The target is a DUF2513 domain-containing protein from Bacillota.

Target sequence: MKLNFDRVRFLLLDIEENIPLNHFKEFNSQESEDDVYTLKKLIEAGFINATVSNFMDGNTTIYVKELTYNGHEFLNNIRNPKAVEHTKNVLKEIGSASLQIMSQVASEFMMKQLGL

Starting minibinder sequence: DARREAIRGFRRILRFVVQALLGGEPPSPEDIAEYREATRIFFRLASPEERAAFFRQIGEVVRQIEEIQQ

The predicted pose of the binder on its target:
Amino acid sequence: MKLNFDRVRFLLLDIEENIPLNHFKEFNSQESEDDVYTLKKLIEAGFINATVSNFMDGNTTIYVKELTYNGHEFLNNIRNPKAVEHTKNVLKEIGSASLQIMSQVASEFMMKQLGL
Amino acid sequence: DARREAIRGFRRILRFVVQALLGGEPPSPEDIAEYREATRIFFRLASPEERAAFFRQIGEVVRQIEEIQQ
């Protein structure tokens, strides 16, 4: 499976906006294998706090609590529509779908926009 | 069938554990009742293999929560 930048951004926004303090949101592979894959990569990157549960019927369920500090920083860098357009163009040009590259490209773009 | 019901009970038990350890509010009387029912169903229907898988998954979830709370 391959990461999709628009799904990464959508899921991070959904987590930020729709999970209250002391709550969590359930995602499962029967509803979306792509979202579960994306969330696993976000966990590995340290961008979200979540638990992964694997069931004997092949269902994977992820309980997402919140964005981490690093997750908020990454999301802020991809909030701006110009940062989104730039990052997607760079990812397309180099043929990459890596979260590491998404994060680095978005961060560098936003640093330049702010004159840093 | 019995396997599907056991897995459904397992999932309900695990959701309760996640809520109790990762959530910030104590379980409601309804949550406790659902947990007790799911536990009864699971241990009545589960094979030895399904019981072993359950305990492994509980242990894994507890470790994941401990990492979040560090």

Every structure and binding effect here is a computed prediction, not a measurement.

Trial 1 changes binder Arg11 to Ser and Ile65 to Tyr. Arg11, in helix 1, lies against target Phe55, and Ile65, in helix 3, against target Thr51. Predicted binding weakens relative to the starting design, which is kept. The variant has no reliable placement on the target, so its contacts cannot show which mutation is responsible.

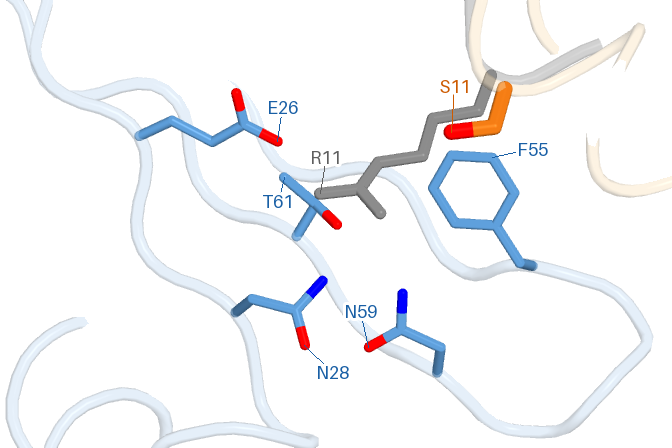
Binder Arg11 to Ser, with the old side chain gray, the new one orange, and target residues, including Glu26 and Phe55, blue. Each close-up shows one of several predicted models, with close polar atoms joined by dashes; the description keeps to bonds found in a majority of the models.

Trial 2 changes Ala53 to Val and Gln57 to His in helix 3. Ala53 touches target Met56, while Gln57 rests on target Ser53 and hydrogen bonds to the backbone of target Asn54. The expected effect on affinity is detrimental, and both are dropped. No dependable complex emerges. Histidine may miss the backbone bond, or valine may crowd a close contact.

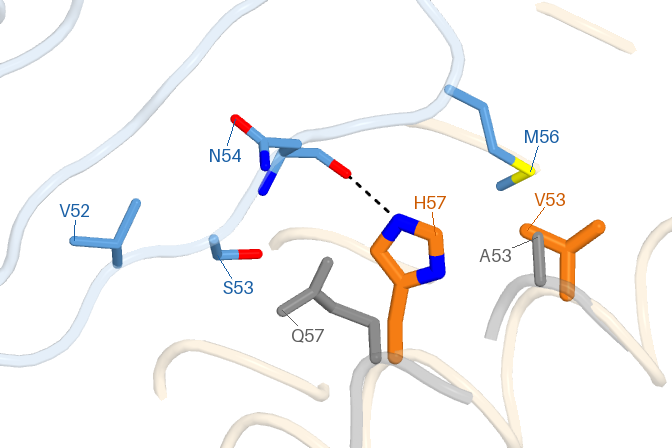
Ala53 to Val and Gln57 to His, beside target Ser53, Asn54 and Met56.

Trial 3 changes Arg3 to His and Arg11 to Glu in helix 1. Arg3 hydrogen bonds to the backbone of target Met56, and Arg11 leans on target Phe55. What the pair produces is weaker predicted binding, so the starting design stands. The binder's position is uncertain, though an acid at 11 might be repelled by nearby target Glu26.

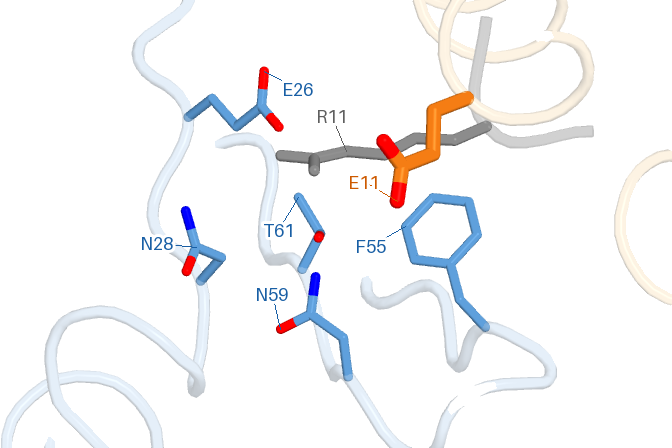
Arg11 to Glu, near target Glu26, Phe55 and Asn59.

Trial 4 changes Arg11 to Ile and Leu22 to Glu, replacing helix 1 residues that touch target Phe55 and Lys65, respectively. Binding is predicted to weaken, and neither is kept. The model cannot settle on an arrangement, leaving no sign that either a hydrophobic group by the ring or an acid by the lysine finds its partner.

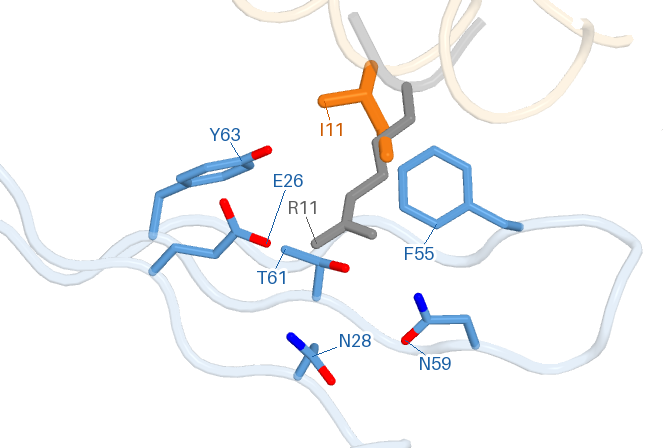
Arg11 to Ile, overlaid on the earlier pose near target Phe55 and Tyr63.

Trial 5 changes Val61 to Thr in helix 3, where valine only grazes target Val52 and Ser53. The computed effect on affinity is beneficial, making this the best design so far. Thr61 just brushes target Ser53, so the contacts do not explain the gain. A similarly shaped side chain with a hydroxyl may better suit these partly polar surroundings.

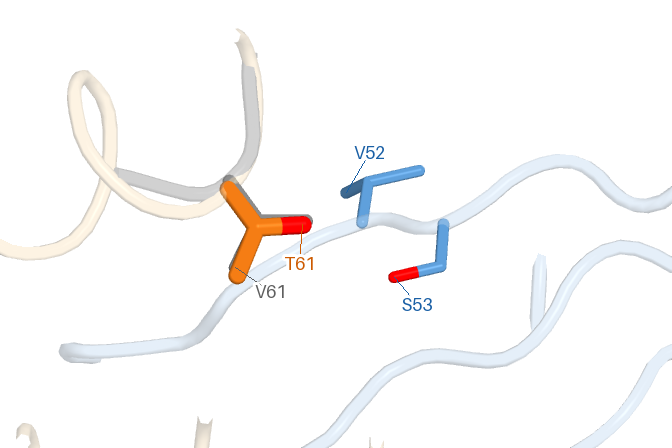
Val61 to Thr, opposite target Val52 and Ser53.

Trial 6 changes Arg8 to Glu and Arg11 to Lys in helix 1, and Gln69 to Tyr in helix 3. Only Arg11 has lasting contacts, touching target Phe55 and, in the current model, forming a salt bridge with target Asp57. These mutations produce tighter predicted binding, and all carry forward. Lys11 preserves both interactions, Tyr69 hydrogen bonds to target Lys65, and Glu8 has no regular partner. Binder Arg15 and Leu22 also gain packing against target Glu26 and Tyr63, respectively. Adding contacts while conserving the charge at 11 plausibly helps, but no mutation is isolated.

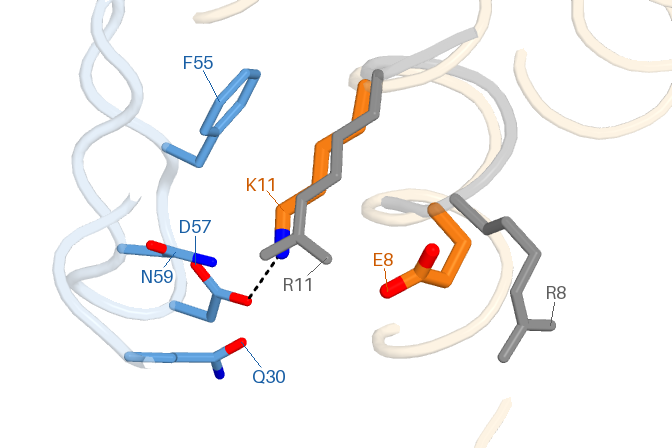
Arg11 to Lys and Arg8 to Glu, with target Phe55, Asp57 and Asn59.

Trial 7 changes Ile7 to Glu in helix 1 and Glu50 to His in helix 3. Both old residues touch Met56 in a target loop, and Ile7 also meets target Asp57. Modelled binding improves over the best design so far, and both are adopted. His50 stays against the methionine. Glu7 reaches target Phe55 and hydrogen bonds to the backbone of target Met56 and Asp57. Those bonds may offset its closeness to the aspartate's like charge, although removing the acid at 50 could also matter.

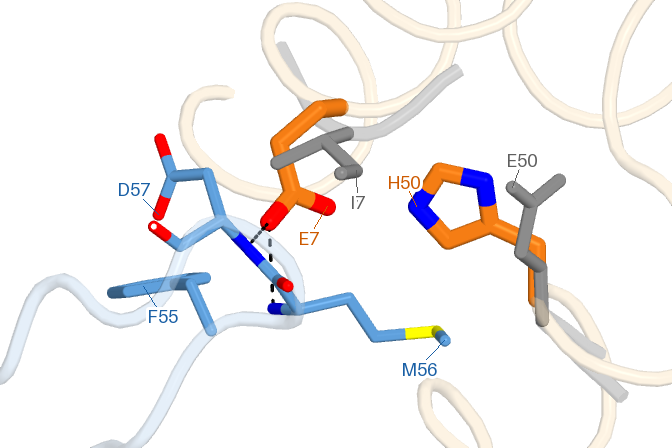
Ile7 to Glu and Glu50 to His, around target Phe55, Met56 and Asp57.

Trial 8 changes Gln19 to Met, where helix 1 lies on target Phe24. No effect on affinity is expected, so glutamine stays. Methionine touches the same ring, apparently exchanging one flexible contact for a comparable one.

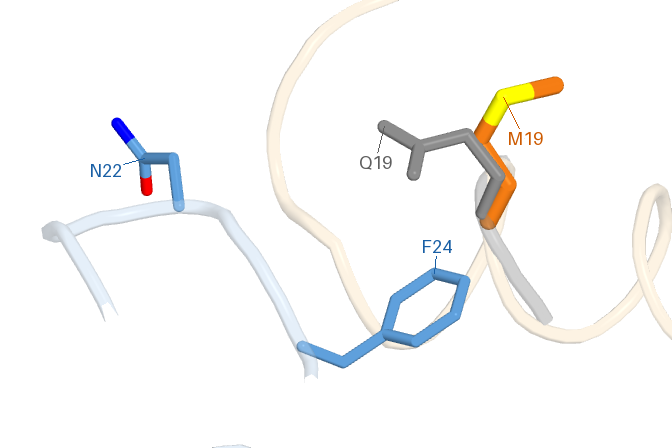
Gln19 to Met, beside target Asn22 and Phe24.

Trial 9 changes Phe10 to Val and Arg15 to Lys in helix 1. Phe10 sits against target Phe55, while Arg15 both lies along target Glu26 and forms a salt bridge with it. What this produces is much weaker predicted binding, and the pair is discarded. Val10 still touches the ring, and Lys15 keeps only the bridge. Binder Glu7 loses its hold on target Phe55 and Met56. The smaller side chains probably support the interface less well, even where their partners remain.

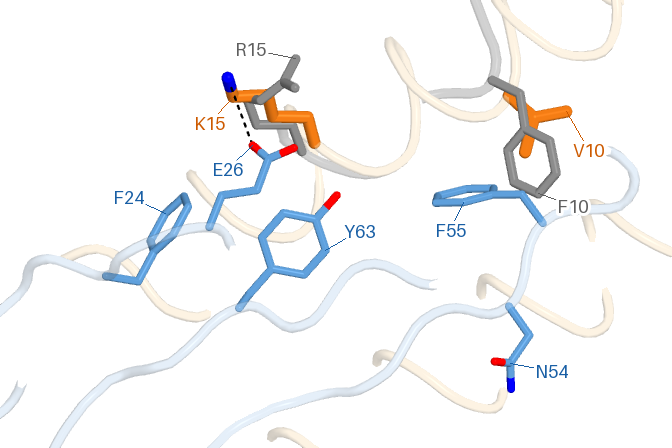
Phe10 to Val and Arg15 to Lys, with target Glu26, Phe55 and Tyr63.

Trial 10 changes Gly23 to Ala in helix 1 and Glu25 to Gln in the following loop. Both skim target Asn22 and His23, and Gly23 also skims target Phe24. Binding is predicted to improve, giving a new best design so far. Ala23 settles against target Asn22 and His23, while Gln25 remains peripheral. Binder Leu22 gains target Thr51 as binder Leu14 loses target Ser53. The added methyl may fill a gap and steady the helix, though the lost charge may contribute too.

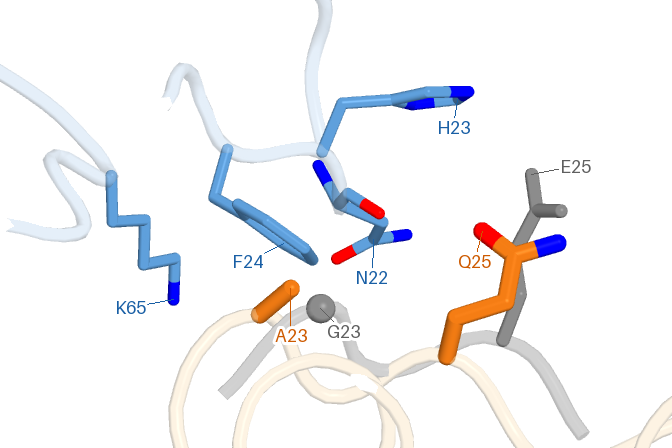
Gly23 to Ala and Glu25 to Gln, near target Asn22, His23 and Phe24.

Trial 11 changes Glu7 to Val and Leu14 to Val in helix 1. Glu7 bonds to the backbone of target Met56 and Asp57, and Leu14 contacts target Phe55 and Tyr63. Essentially no effect on affinity is expected, and neither is retained. Val7 touches only the aspartate, Val14 keeps both rings, and binder Arg15 gains target Tyr63. The backbone bonds thus seem dispensable here, perhaps because repulsion at position 7 leaves with them.

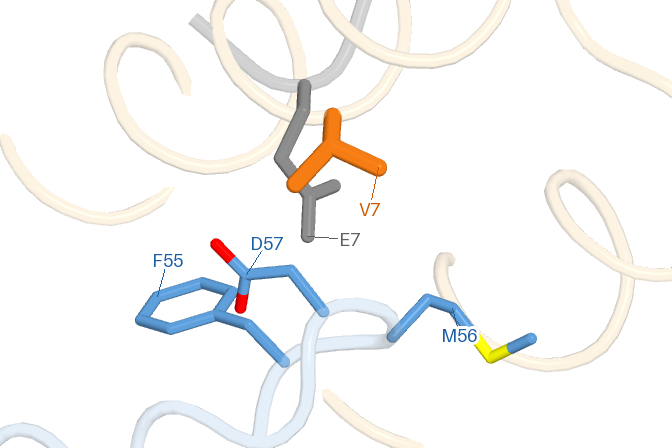
Glu7 to Val, by target Phe55, Met56 and Asp57.

Trial 12 changes Leu14 to Arg, Leu22 to Val and Gln57 to Tyr. Together the leucines cover target Thr51, Phe55, Tyr63 and Lys65, while Gln57 bonds to the backbone of target Val52 and Asn54. The result is far weaker computed binding, and all are rejected. No credible docking remains. Burying a charge, shortening a hydrophobic contact and removing a bonding amide are each plausible causes.

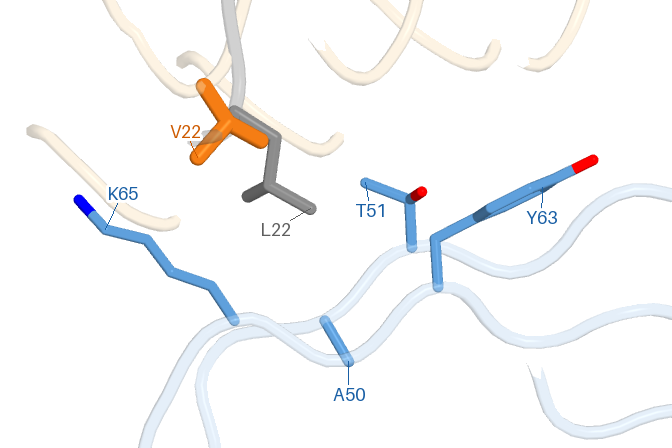
Leu22 to Val, overlaid on the earlier pose near target Thr51, Tyr63 and Lys65.

Trial 13 changes Lys11 to Gln and Gln19 to Tyr. Lys11 touches target Phe55 and pairs with target Asp57, while Gln19 now hardly reaches target Phe24. Predicted binding weakens relative to the best design so far, which stands. Gln11 keeps the ring contact but trades the salt bridge for a hydrogen bond. Tyr19 rests on target Phe24, and binder Gln25 engages target Asn22. Every variant lacking a positive residue at 11 has fared worse, suggesting that the charge matters, although each carries another mutation.

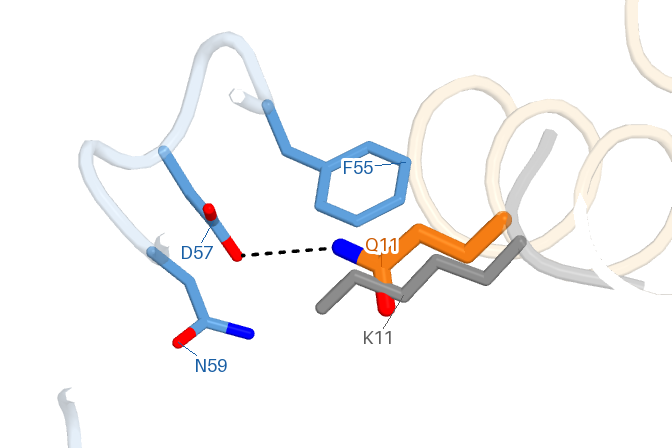
Lys11 to Gln, next to target Phe55, Asp57 and Asn59.

Trial 14 changes Val18 to Lys in helix 1 and Ile68 to Ala in helix 3. Val18 nestles against target Phe24 and Tyr63, and Ile68 against target Asn49 and Ala50. The predicted effect on affinity is strongly detrimental, so both are dropped. The binder cannot be placed with confidence. Lysine may be costly to bury between rings, and alanine is probably too short to replace isoleucine.

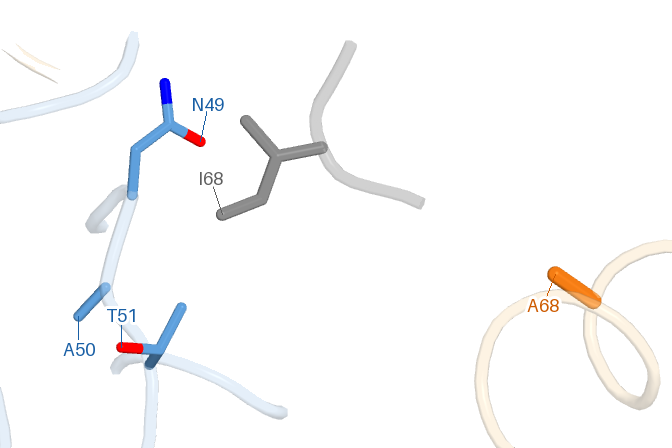
Ile68 to Ala, overlaid on the earlier pose beside target Asn49, Ala50 and Thr51.

Trial 15 changes Glu7 to Gln and Ala23 to Phe. Glu7 holds the backbone of target Met56 and Asp57, and Ala23 meets target Asn22 and His23. What the mutations produce is weaker modelled binding, and neither carries forward. Gln7 loses the backbone bonds. Phe23 additionally reaches target Phe24 and Lys65, but binder Leu22 comes away from target Thr51 and Tyr63. A bulky residue may win contacts at its neighbor's expense.

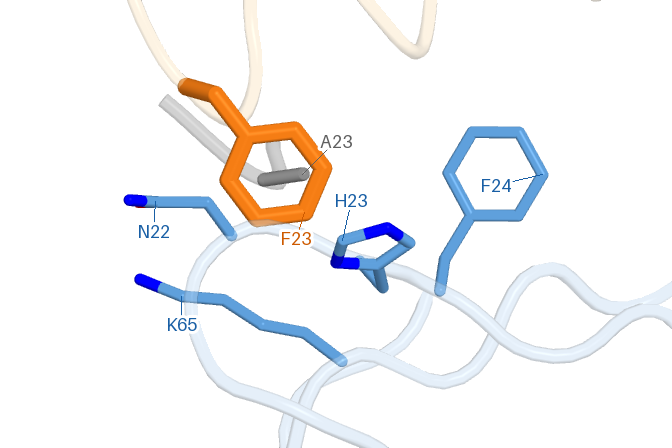
Ala23 to Phe, among target Asn22, His23, Phe24 and Lys65.

Trial 16 changes Leu14 to Ile and Gln19 to Met. Leu14 lies against target Phe55 and Tyr63, and Gln19 grazes target Phe24. Predicted binding improves, and this becomes the best design so far. Ile14 keeps both rings, and Met19 makes fuller contact with target Phe24. Since Met19 alone is neutral in trial 8, isoleucine's shape may be what helps, or methionine may fit better in the updated design.

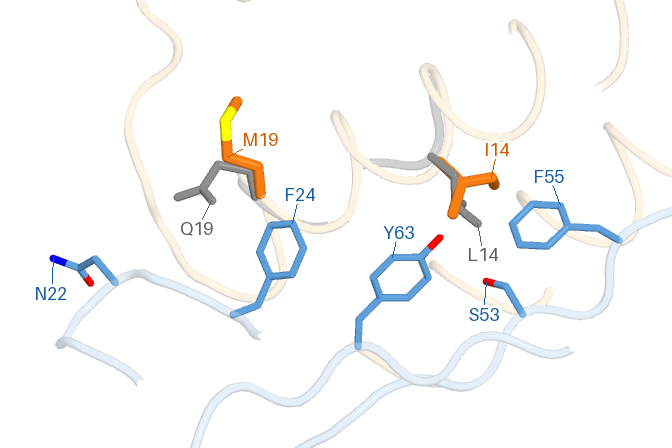
Leu14 to Ile and Gln19 to Met, facing target Phe24, Phe55 and Tyr63.

Trial 17 changes Thr61 to Val and Ile65 to Ser in helix 3. Thr61 lightly brushes target Thr51 and Ser53, while Ile65 sits on target Thr51. The expected effect on affinity is severely detrimental, and neither is kept. Val61 remains marginal, Ser65 has no lasting contact, and binder Leu22 and Ile68 lose target Tyr63 and Ala50, respectively. Lost hydrophobic packing probably compounds the reversal of trial 5.

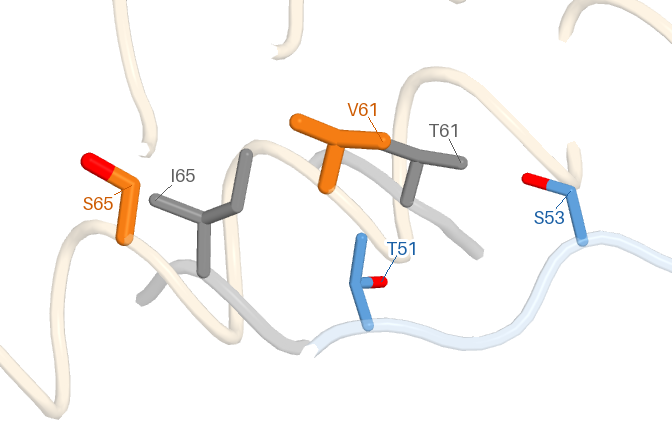
Thr61 to Val and Ile65 to Ser, opposite target Thr51 and Ser53.

Trial 18 changes Phe10 to Leu, Thr39 to Ile and Ala53 to Asp. Phe10 touches target Phe55 and Ala53 touches target Met56, whereas Thr39, in helix 2, has no consistent target partner. Together they produce much weaker predicted binding and are discarded. The binder shifts, none of the new residues holds a contact, and Glu7 loses its backbone bonds. Removing the ring or placing a charge against methionine may dislodge this end of the interface.

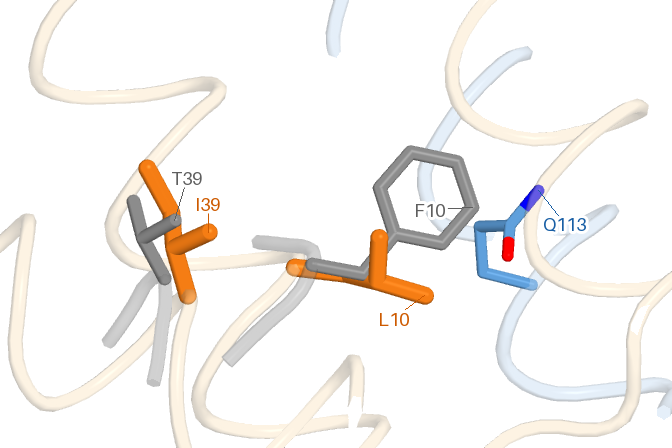
Phe10 to Leu and Thr39 to Ile, with the old binder overlaid on the new pose and target Gln113 drawn.

The best design overall comes from trial 16 and is predicted to bind far better than the start.

Final sequence: DARREAEEGFKRIIRFVVMALLAGQPPSPEDIAEYREATRIFFRLASPEHRAAFFRQIGETVRQIEEIYQ

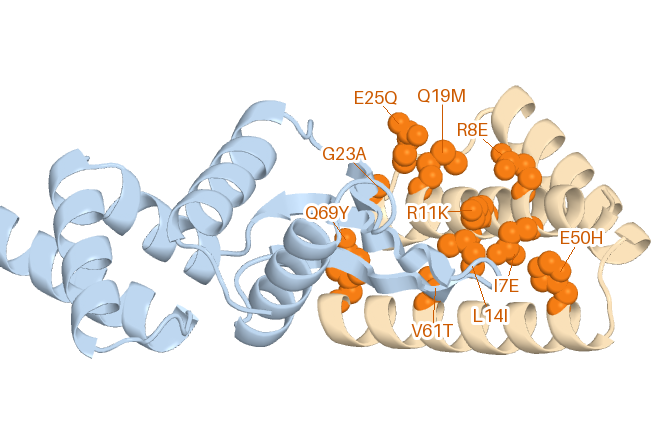
The final complex, with the target pale blue, the binder pale orange, and side chains that differ from the start as orange spheres.

The predictions favor a binder that covers target Phe24, Phe55 and Tyr63 with a hydrophobic helix face: an aromatic ring at binder position 10, and aliphatic side chains such as Ile14, Val18 and Leu22, with Met19 alongside. Around that face, they favor positive residues at 11 and 15 to pair with target Asp57 and Glu26, and a small alanine at 23. Binder Glu7 can bond to the target loop's backbone, though valine appears tolerable there.

On helix 3, the favored design uses Gln57 and Gln64 to hydrogen bond to the target's strand backbone, Ala53 and His50 against target Met56, Ile65 and Ile68 over target Asn49 to Thr51, and Tyr69 toward target Lys65. Thr61 is the only gain shown in isolation, so the other preferences are inferences. The predictions argue against putting charges into the hydrophobic contacts, shrinking binder residues 10, 22, 65 or 68, removing the positive charge at 11, replacing the amide at 57, and crowding position 23.